The target was an Xcc1710-like domain-containing protein from Pseudomonadota.

Target sequence: MKFTLDADQGVNLIRSYARGEVRIGERVVQSNCIVSADAVITDWSPLRPADLEIEHLEPIFRLEPQVVLLGTGATQLFPARHVRAAFIERGIGLEAMDLGAACRTFNILVQEGRRVAAALFLE

Starting nanobody, numbered sequentially along the chain: DVQLQESGGGLVQAGGSLRLSCAASGSTSSIFLMGWWRQAPGKEREFVARIFSNGYTKLADSVKGRFTISIDSAENTLALQMNRLKPEDTAVYYCFARTFDSYWGQGTQVTVSS

Backbone model:
């Protein structure tokens, strides 16, 4: 697990996105990842949204977000019931949407000073 | 464009206090975040503190409990109150502002003597 903040940016924003790629500040990320205002986690193991299990959520919970955006790739997919329950138990909002919507929403929430994490499947 | 001007740097003895200020001018209405970063000789620039336009703050672990960041909305001025200073706090301190783009001040030197 790798935590990074680009010193020249002060806070992470997603500069661009495409199938298989997101640019976060000056960094190009080509694997599924978790992004917050302060961290980019690139060694995140689930390959598809359907593969999410409780153990995959621990890196997200360590960021202590108030809301989590789940970017499910090209189209919106619903996370499994047990995944949704884990967020409910912790009082964390969970919103599933396609990759593009997740990236745009992430930037808005970061600029509003919200404690948001985006879990992004790049497909 | 946004222009940033720091002030308040100087020489202080360990254990002392210093207050840095940063005035923002130019196209300031789209600034959503301001903050302070510092760079010691021979080291990489490191995060010190930031404040969002909604008032939320974050400080680096190394300065928590000693430094306070604030903004005077009436004066459009960012401040960093630095208490219980240590020689390790010696650095050039840069004011930082963020729109979608990043803006940096020229820096102000803080030197903490033992």
């Amino acid at each position: 697990m790798k935590f990074t903040l680009d010193a020249d940016q002060g806070v992470n924003l997603i500069r661009s996105y495409a199938r298989g790629e997101v640019r976060i500040g000056e960094r190009v990320v080509q694997s599924n990842c978790i992004v917050s205002a302060d961290a980019v986690i690139t060694d995140w193991s689930p390959l598809r949204p359907a593969d999410l299990e409780i153990e995959h959520l621990e890196p997200i919970f360590r960021l202590e977000p108030q809301v989590v955006l789940l970017g499910t790739g090209a189209t919106q997919l619903f996370p499994a019931r047990h995944v949704r329950a884990a967020f409910i138990e912790r009082g964390i909002g969970l919103e599933a949407m396609d990759l593009g919507a997740a990236c745009r929403t992430f930037n808005i929430l970061v600029q509003e000073g919200r404690r948001v994490a985006a879990a992004l499947f790049l497909e | 464009d946004v222009q940033l001007q720091e002030s308040g740097g100087g020489l202080v003895q360990a254990g002392g206090s210093l207050r840095l200020s940063c005035a923002a001018s130019g196209s300031t209405s789209s600034i959503f975040l301001m903050g302070w970063w510092r760079q010691a000789p021979g080291k990489e620039r490191e995060f010190v503190a930031r404040i969002f336009s909604n008032g939320y703050t974050k400080l680096a672990d190394s300065v928590k409990g000693r430094f306070t960041i604030s903004i005077d909305s009436a004066e459009n001025t960012l401040a960093l109150q630095m208490n219980r200073l240590k020689p390790e706090d010696t650095a050039v301190y840069y004011c930082f502002a963020r729109t979608f783009d990043s803006y940096w001040g020229q820096g102000t030197q803080v030197t903490v003597s033992s």

All structures and binding outcomes described here were computed rather than measured.

The R50L+S102L variant was predicted to bind more weakly than the starting design, and it could not be placed reliably on the target. In the binder's CDR2, R50 had formed a salt bridge with target D38 and a hydrogen bond to the G10 backbone, while S102 in CDR3 had bonded to the target's D8 backbone. Leucine side chains can do none of this, so either mutation may have been responsible.

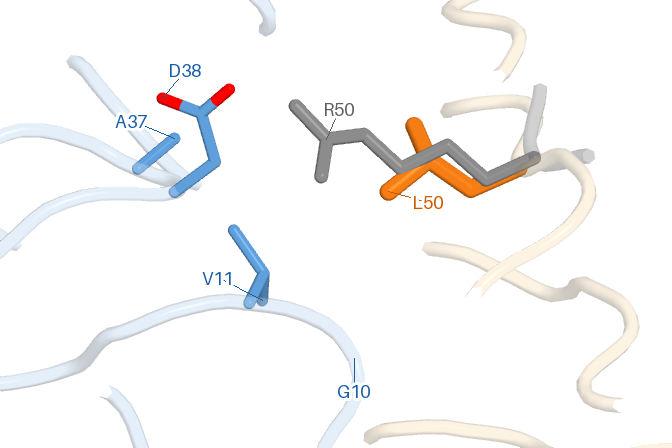
R50L beside target G10, V11 and D38, with the old side chain in gray, the new one in orange and target residues in blue. In every panel, a dashed line is a polar contact in that particular model; the text goes by what most predictions agree on, which may be fewer bonds.

With F52I, the binder was expected to bind less strongly. F52, in CDR2, had rested against target G113, whereas the variant's binding mode was uncertain. Glycine leaves the backbone exposed, and a flat ring probably covered it better than a shorter, branched side chain could.

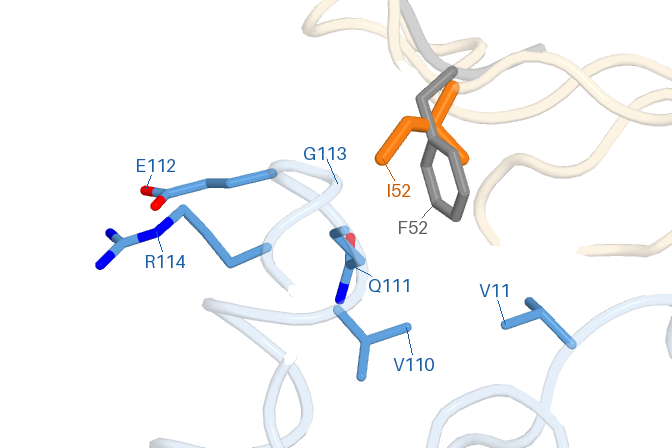
F52I laid onto the earlier pose, near target V11, V110 and G113.

Y56R tightened the predicted hold on the target, and this variant became the current lead. The CDR2 tyrosine had simply leaned on target G113. Arginine hydrogen-bonded to that residue's backbone and lay against R115, and binder N54 also gained a bond to G113. These gains apparently outweighed the like charge of R115 and the loss of binder R98's packing against target Q9 and L13.

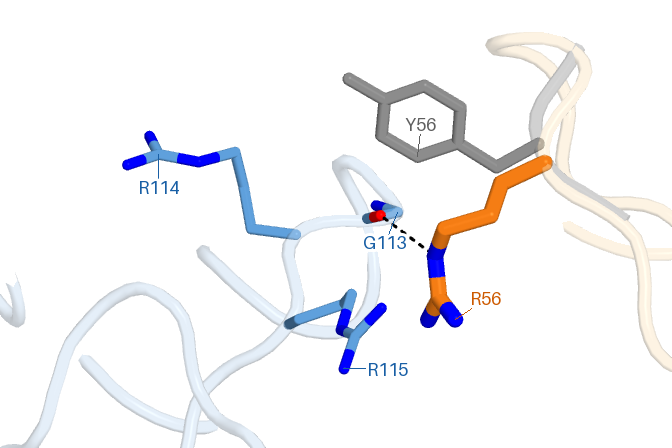
Y56R with target G113, R114 and R115.

Modelled binding of the F32N variant was far weaker than that of the current lead, with no dependable placement. F32, in CDR1, had nestled against target V11, L13 and Q111. A small, polar asparagine presumably left this largely hydrophobic patch uncovered.

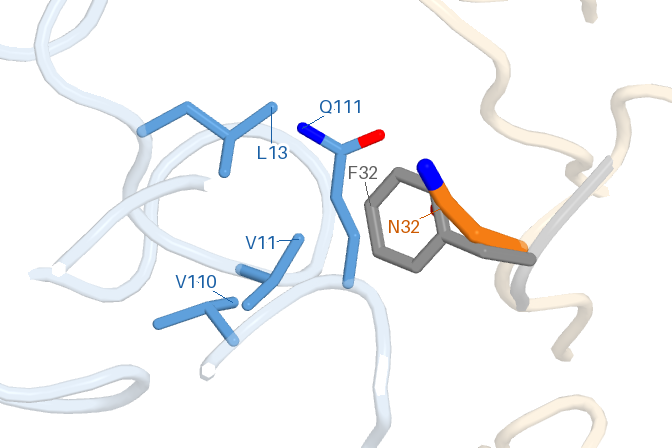
F32N laid onto the earlier pose, facing target V11, L13 and Q111.

Given F32W instead, the binder was predicted to bind less strongly. Tryptophan still reached target V11, L13 and Q111, but binder L33 and R98 lost their contacts with V11, including R98's backbone hydrogen bond, while R50 gained one. The larger ring may have disturbed its neighbors, suggesting that size mattered here as well as hydrophobicity.

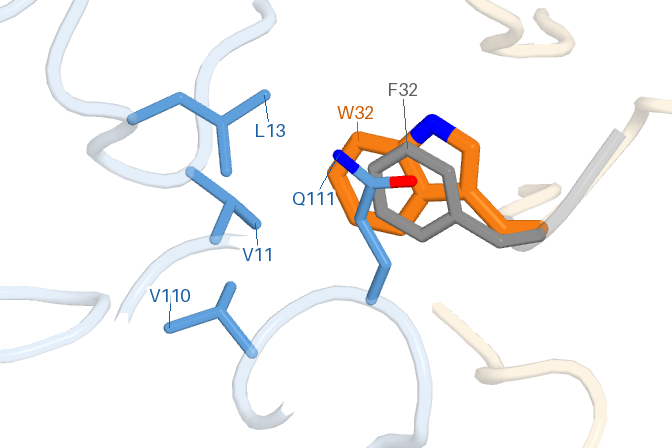
F32W against target V11, L13 and Q111.

F100M left the computed hold about as it was, and the mutation was not retained. In CDR3, F100 had lain against target L13 and R15, with its backbone hydrogen-bonded to R15. Methionine kept only the L13 contact, which suggested that a flexible hydrophobic chain could stand in for the ring.

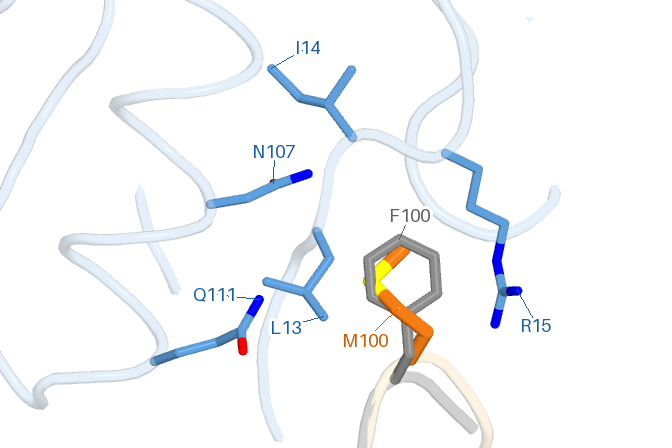
F100M beside target L13 and R15.

For F96N+R98D, predicted binding was far weaker, and the complex was poorly defined. Both positions lay in CDR3, where F96 had covered target G10 and R98 had lain along V11 and bonded to its backbone. Aspartate might have suited the nearby positive charge of target R15, but it lacks arginine's reach and hydrogen-bond donors. Asparagine also removed hydrophobic surface, and the two effects could not be separated.

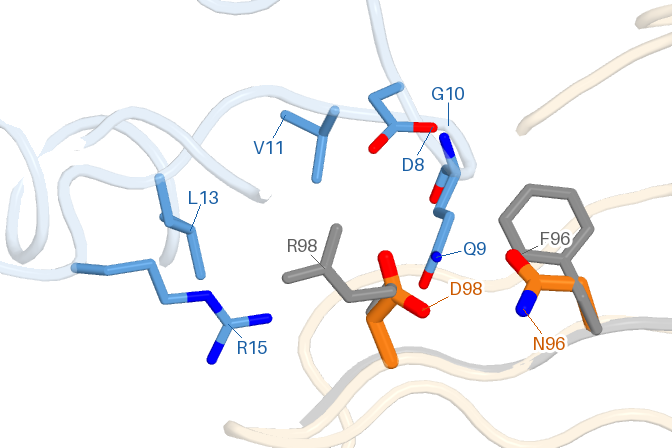
F96N+R98D laid onto the earlier pose, near target G10, V11 and R15.

Carrying F32N+F100D, the binder was expected to bind much less strongly, and no trustworthy arrangement emerged. Both phenylalanines had touched target L13, and both were now polar residues. Since F32N had been very damaging alone, the result said little about aspartate at position 100.

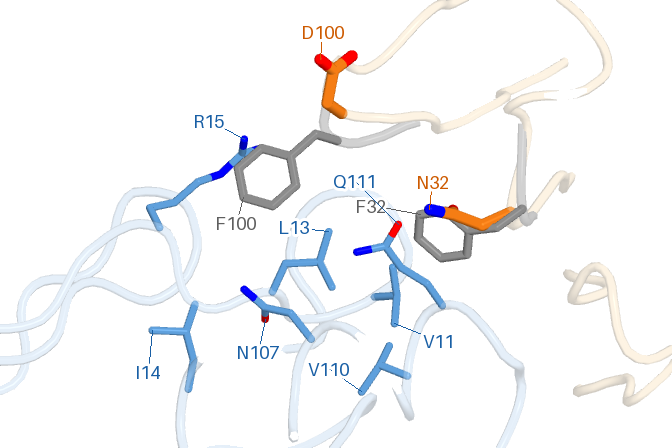
F32N+F100D laid onto the earlier pose, around target V11, L13, R15 and Q111.

F32R+S102I greatly loosened the modelled hold, again leaving the binder's position unclear. S102 had no persistent target contact in the current lead. The likelier cause was therefore the charge introduced where F32 had met target V11 and L13, although isoleucine's contribution was not isolated.

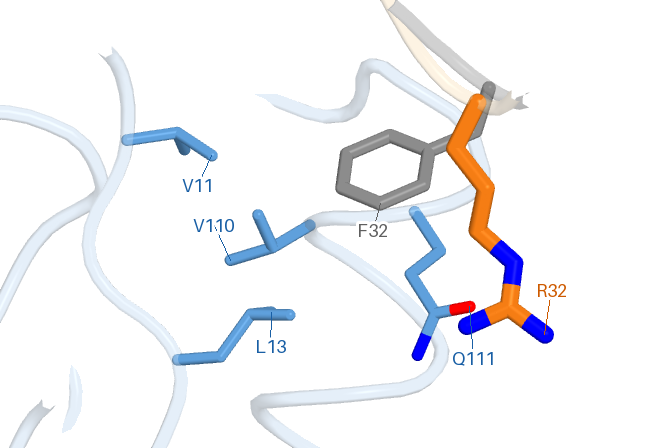
F32R laid onto the earlier pose, near target V11, L13 and Q111.

The T57A+F96L variant had stronger predicted binding and became the current lead, adding both mutations to Y56R. Position 57, in CDR2, made no lasting target contact as either residue. F96 had rested on target G10, whereas the smaller leucine only grazed Q9 and G10. These contacts did not explain the gain, and neither mutation could be credited alone.

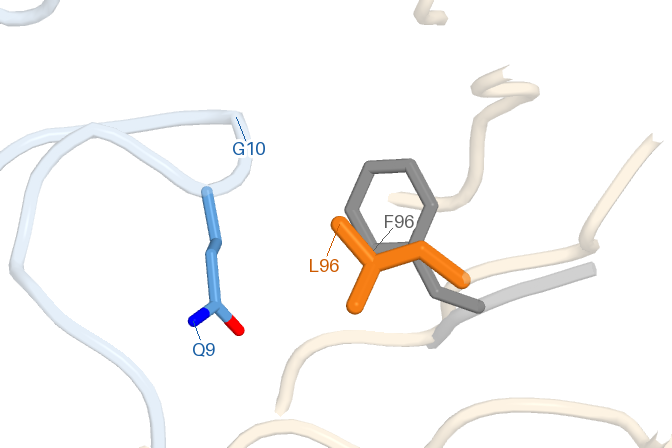
F96L next to target Q9 and G10.

Mutated to F52M+S102R, the binder was predicted to bind much less strongly. In the current lead, F52 spanned target V11, V110 and G113, but methionine merely brushed the latter two. R102 replaced serine's hydrogen bond to target Q9 with packing and formed a salt bridge with target E26. Binder R50 shifted its contact from the G10 backbone to V11, which R98 no longer lay against. The new salt bridge evidently did not compensate for the losses.

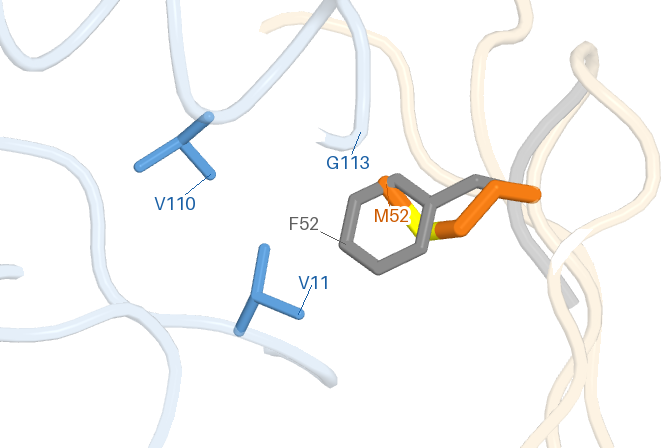
F52M near target V11, V110 and G113.

F32Y+N54E left the computed grip far looser, and the binder shifted on the target. Tyrosine kept F32's contact with target Q111 but not with V11 or L13. Glutamate, whose charged side chain cannot donate hydrogen bonds, lost those N54 had made to the target's E112 and G113 backbone and scarcely reached R115. Binder F52 and R56 also let go of G113, and new contacts with target D8, G10 and A37 did not restore the fit. Either mutation could have driven the movement.

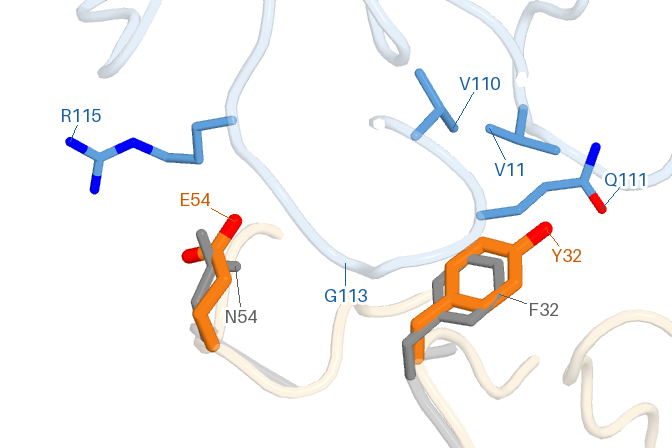
F32Y+N54E near target V11, Q111, G113 and R115, with the old binder laid onto the new pose.

Binding of the R50L+Y103L variant was modelled as far weaker. L50 only skimmed target G10 and V11, giving up the D38 salt bridge and the G10 hydrogen bond, and binder F52, N54 and R98 also lost contacts. Position 103, in CDR3, stayed clear of the target throughout. As both R50L variants had fared poorly, the arginine was probably important, though it was never mutated alone.

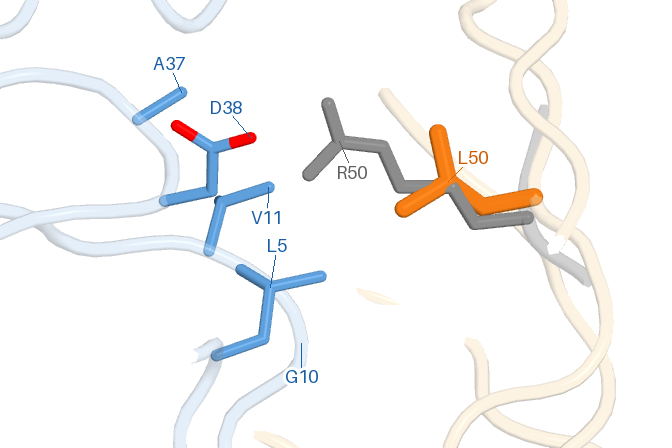
R50L among target G10, V11 and D38.

With R56Y+R98Q, the binder was expected to bind less strongly. The restored tyrosine had little contact with target G113 or R115, and the bonds from binder positions 54 and 56 to G113 disappeared, as did F52's packing against V11 and V110. Glutamine removed the like charge near target R15 and bonded to the backbone at G10 and V11, rather than Q9 and V11. Undoing the favorable Y56R could have accounted for the decline, so the effect of R98Q remained open.

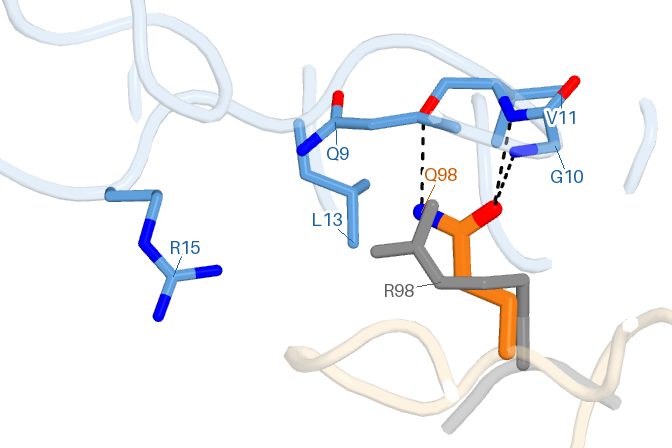
R98Q alongside target Q9, G10, V11 and R15.

S30G left the predicted hold essentially unchanged and was not carried forward. Neither residue at this CDR1 position engaged the target persistently, consistent with a site where the side chain mattered little.

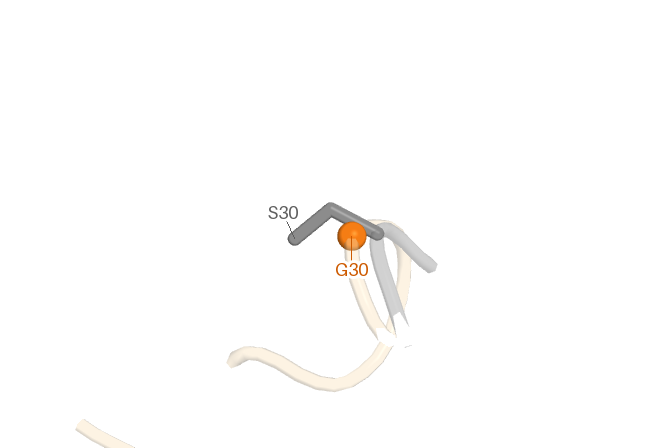
S30G, with no target residue close enough to be drawn.

The F32L+D101E variant showed far weaker computed binding and no well-defined binding mode. Leucine was hydrophobic but offered less surface than F32 had presented to target V11, L13 and Q111. In CDR3, glutamate kept the charge that had paired D101 with target R15, but its extra length may have spoiled the geometry. Neither mutation could be singled out.

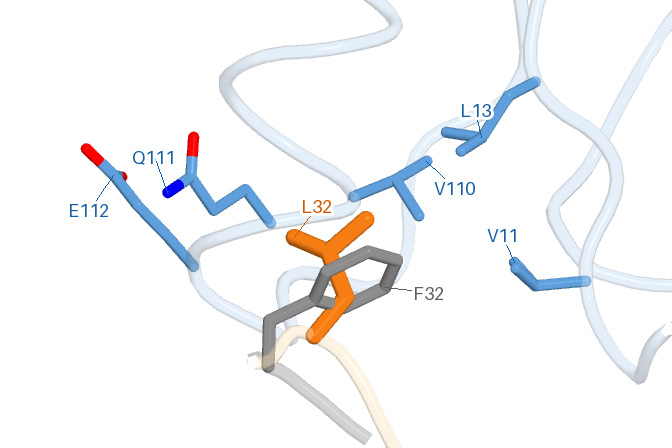
F32L beside target V11, L13 and Q111.

Bearing F52L+Y103N, the binder was predicted to bind much less strongly and could not be positioned with confidence. Y103 had no regular target contact, whereas F52 had covered target V11, V110 and G113. Together with the isoleucine and methionine variants, this pointed to a need for the ring, although an indirect effect of Y103N remained possible.

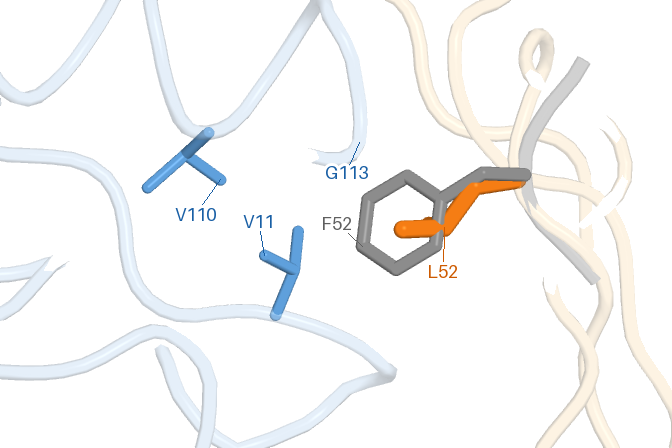
F52L laid onto the earlier pose, near target V11, V110 and G113.

S53L+F100M tightened the modelled hold, and the variant became the current lead. Position 53, in CDR2, had no sustained target contact before or after. M100 kept the packing against target L13 and the backbone hydrogen bond to R15, but no longer lay against R15. Binder R98 gained a bond to the target's D8 backbone, while R50 lost its bond to G10. F100M alone had been neutral in an earlier lead, so S53L or the combination may have acted indirectly, but the contacts gave no clear explanation.

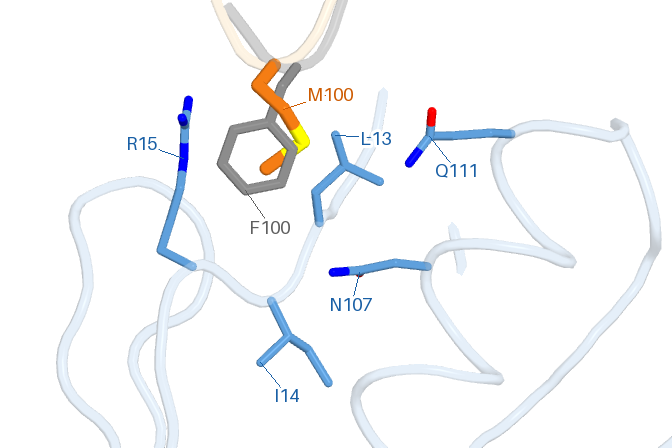
F100M with target L13 and R15.

This design, S53L+Y56R+T57A+F96L+F100M, was the best overall. Its interface was modelled with confidence, and it was predicted to bind far better than the starting nanobody.

Final sequence: DVQLQESGGGLVQAGGSLRLSCAASGSTSSIFLMGWWRQAPGKEREFVARIFLNGRAKLADSVKGRFTISIDSAENTLALQMNRLKPEDTAVYYCLARTMDSYWGQGTQVTVSS

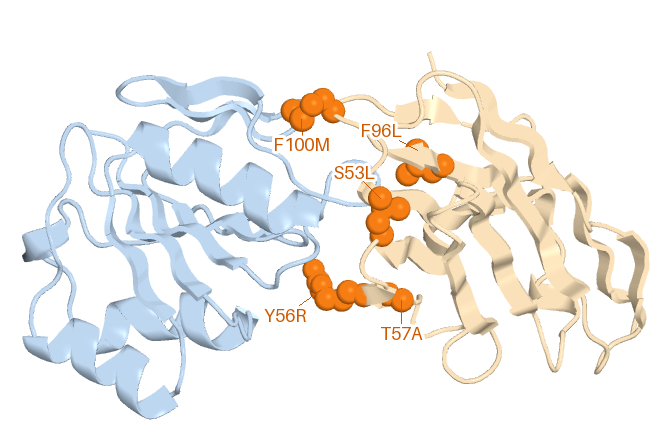
The whole final complex, with the target in pale blue, the binder in pale orange and the side chains that differ from the start as orange spheres.

The predictions favored a binder that covered the target's small hydrophobic patches and hydrogen-bonded to the exposed loop backbone around them. Phenylalanine was preferred at binder position 32, against target V11, L13 and Q111, and at position 52, against V11, V110 and G113. At position 100, either phenylalanine or methionine served to cover target L13, and leucine was compatible with position 96.

Among the polar positions, the clearest evidence was for arginine at 56, a long donor able to reach the target's G113 backbone. The better designs also kept N54 bonded to the backbone of target E112 and G113, the positive R50 and K58 paired with target D38, and R98 bonded to the target's D8–V11 loop, although none of these was tested alone.

The predictions argued against polar or bulkier residues at binder position 32 and aliphatic replacements at 52. Less directly, they disfavored removing the charge at 50 or putting acidic side chains at 54 and 98, where the target's backbone called for hydrogen-bond donors.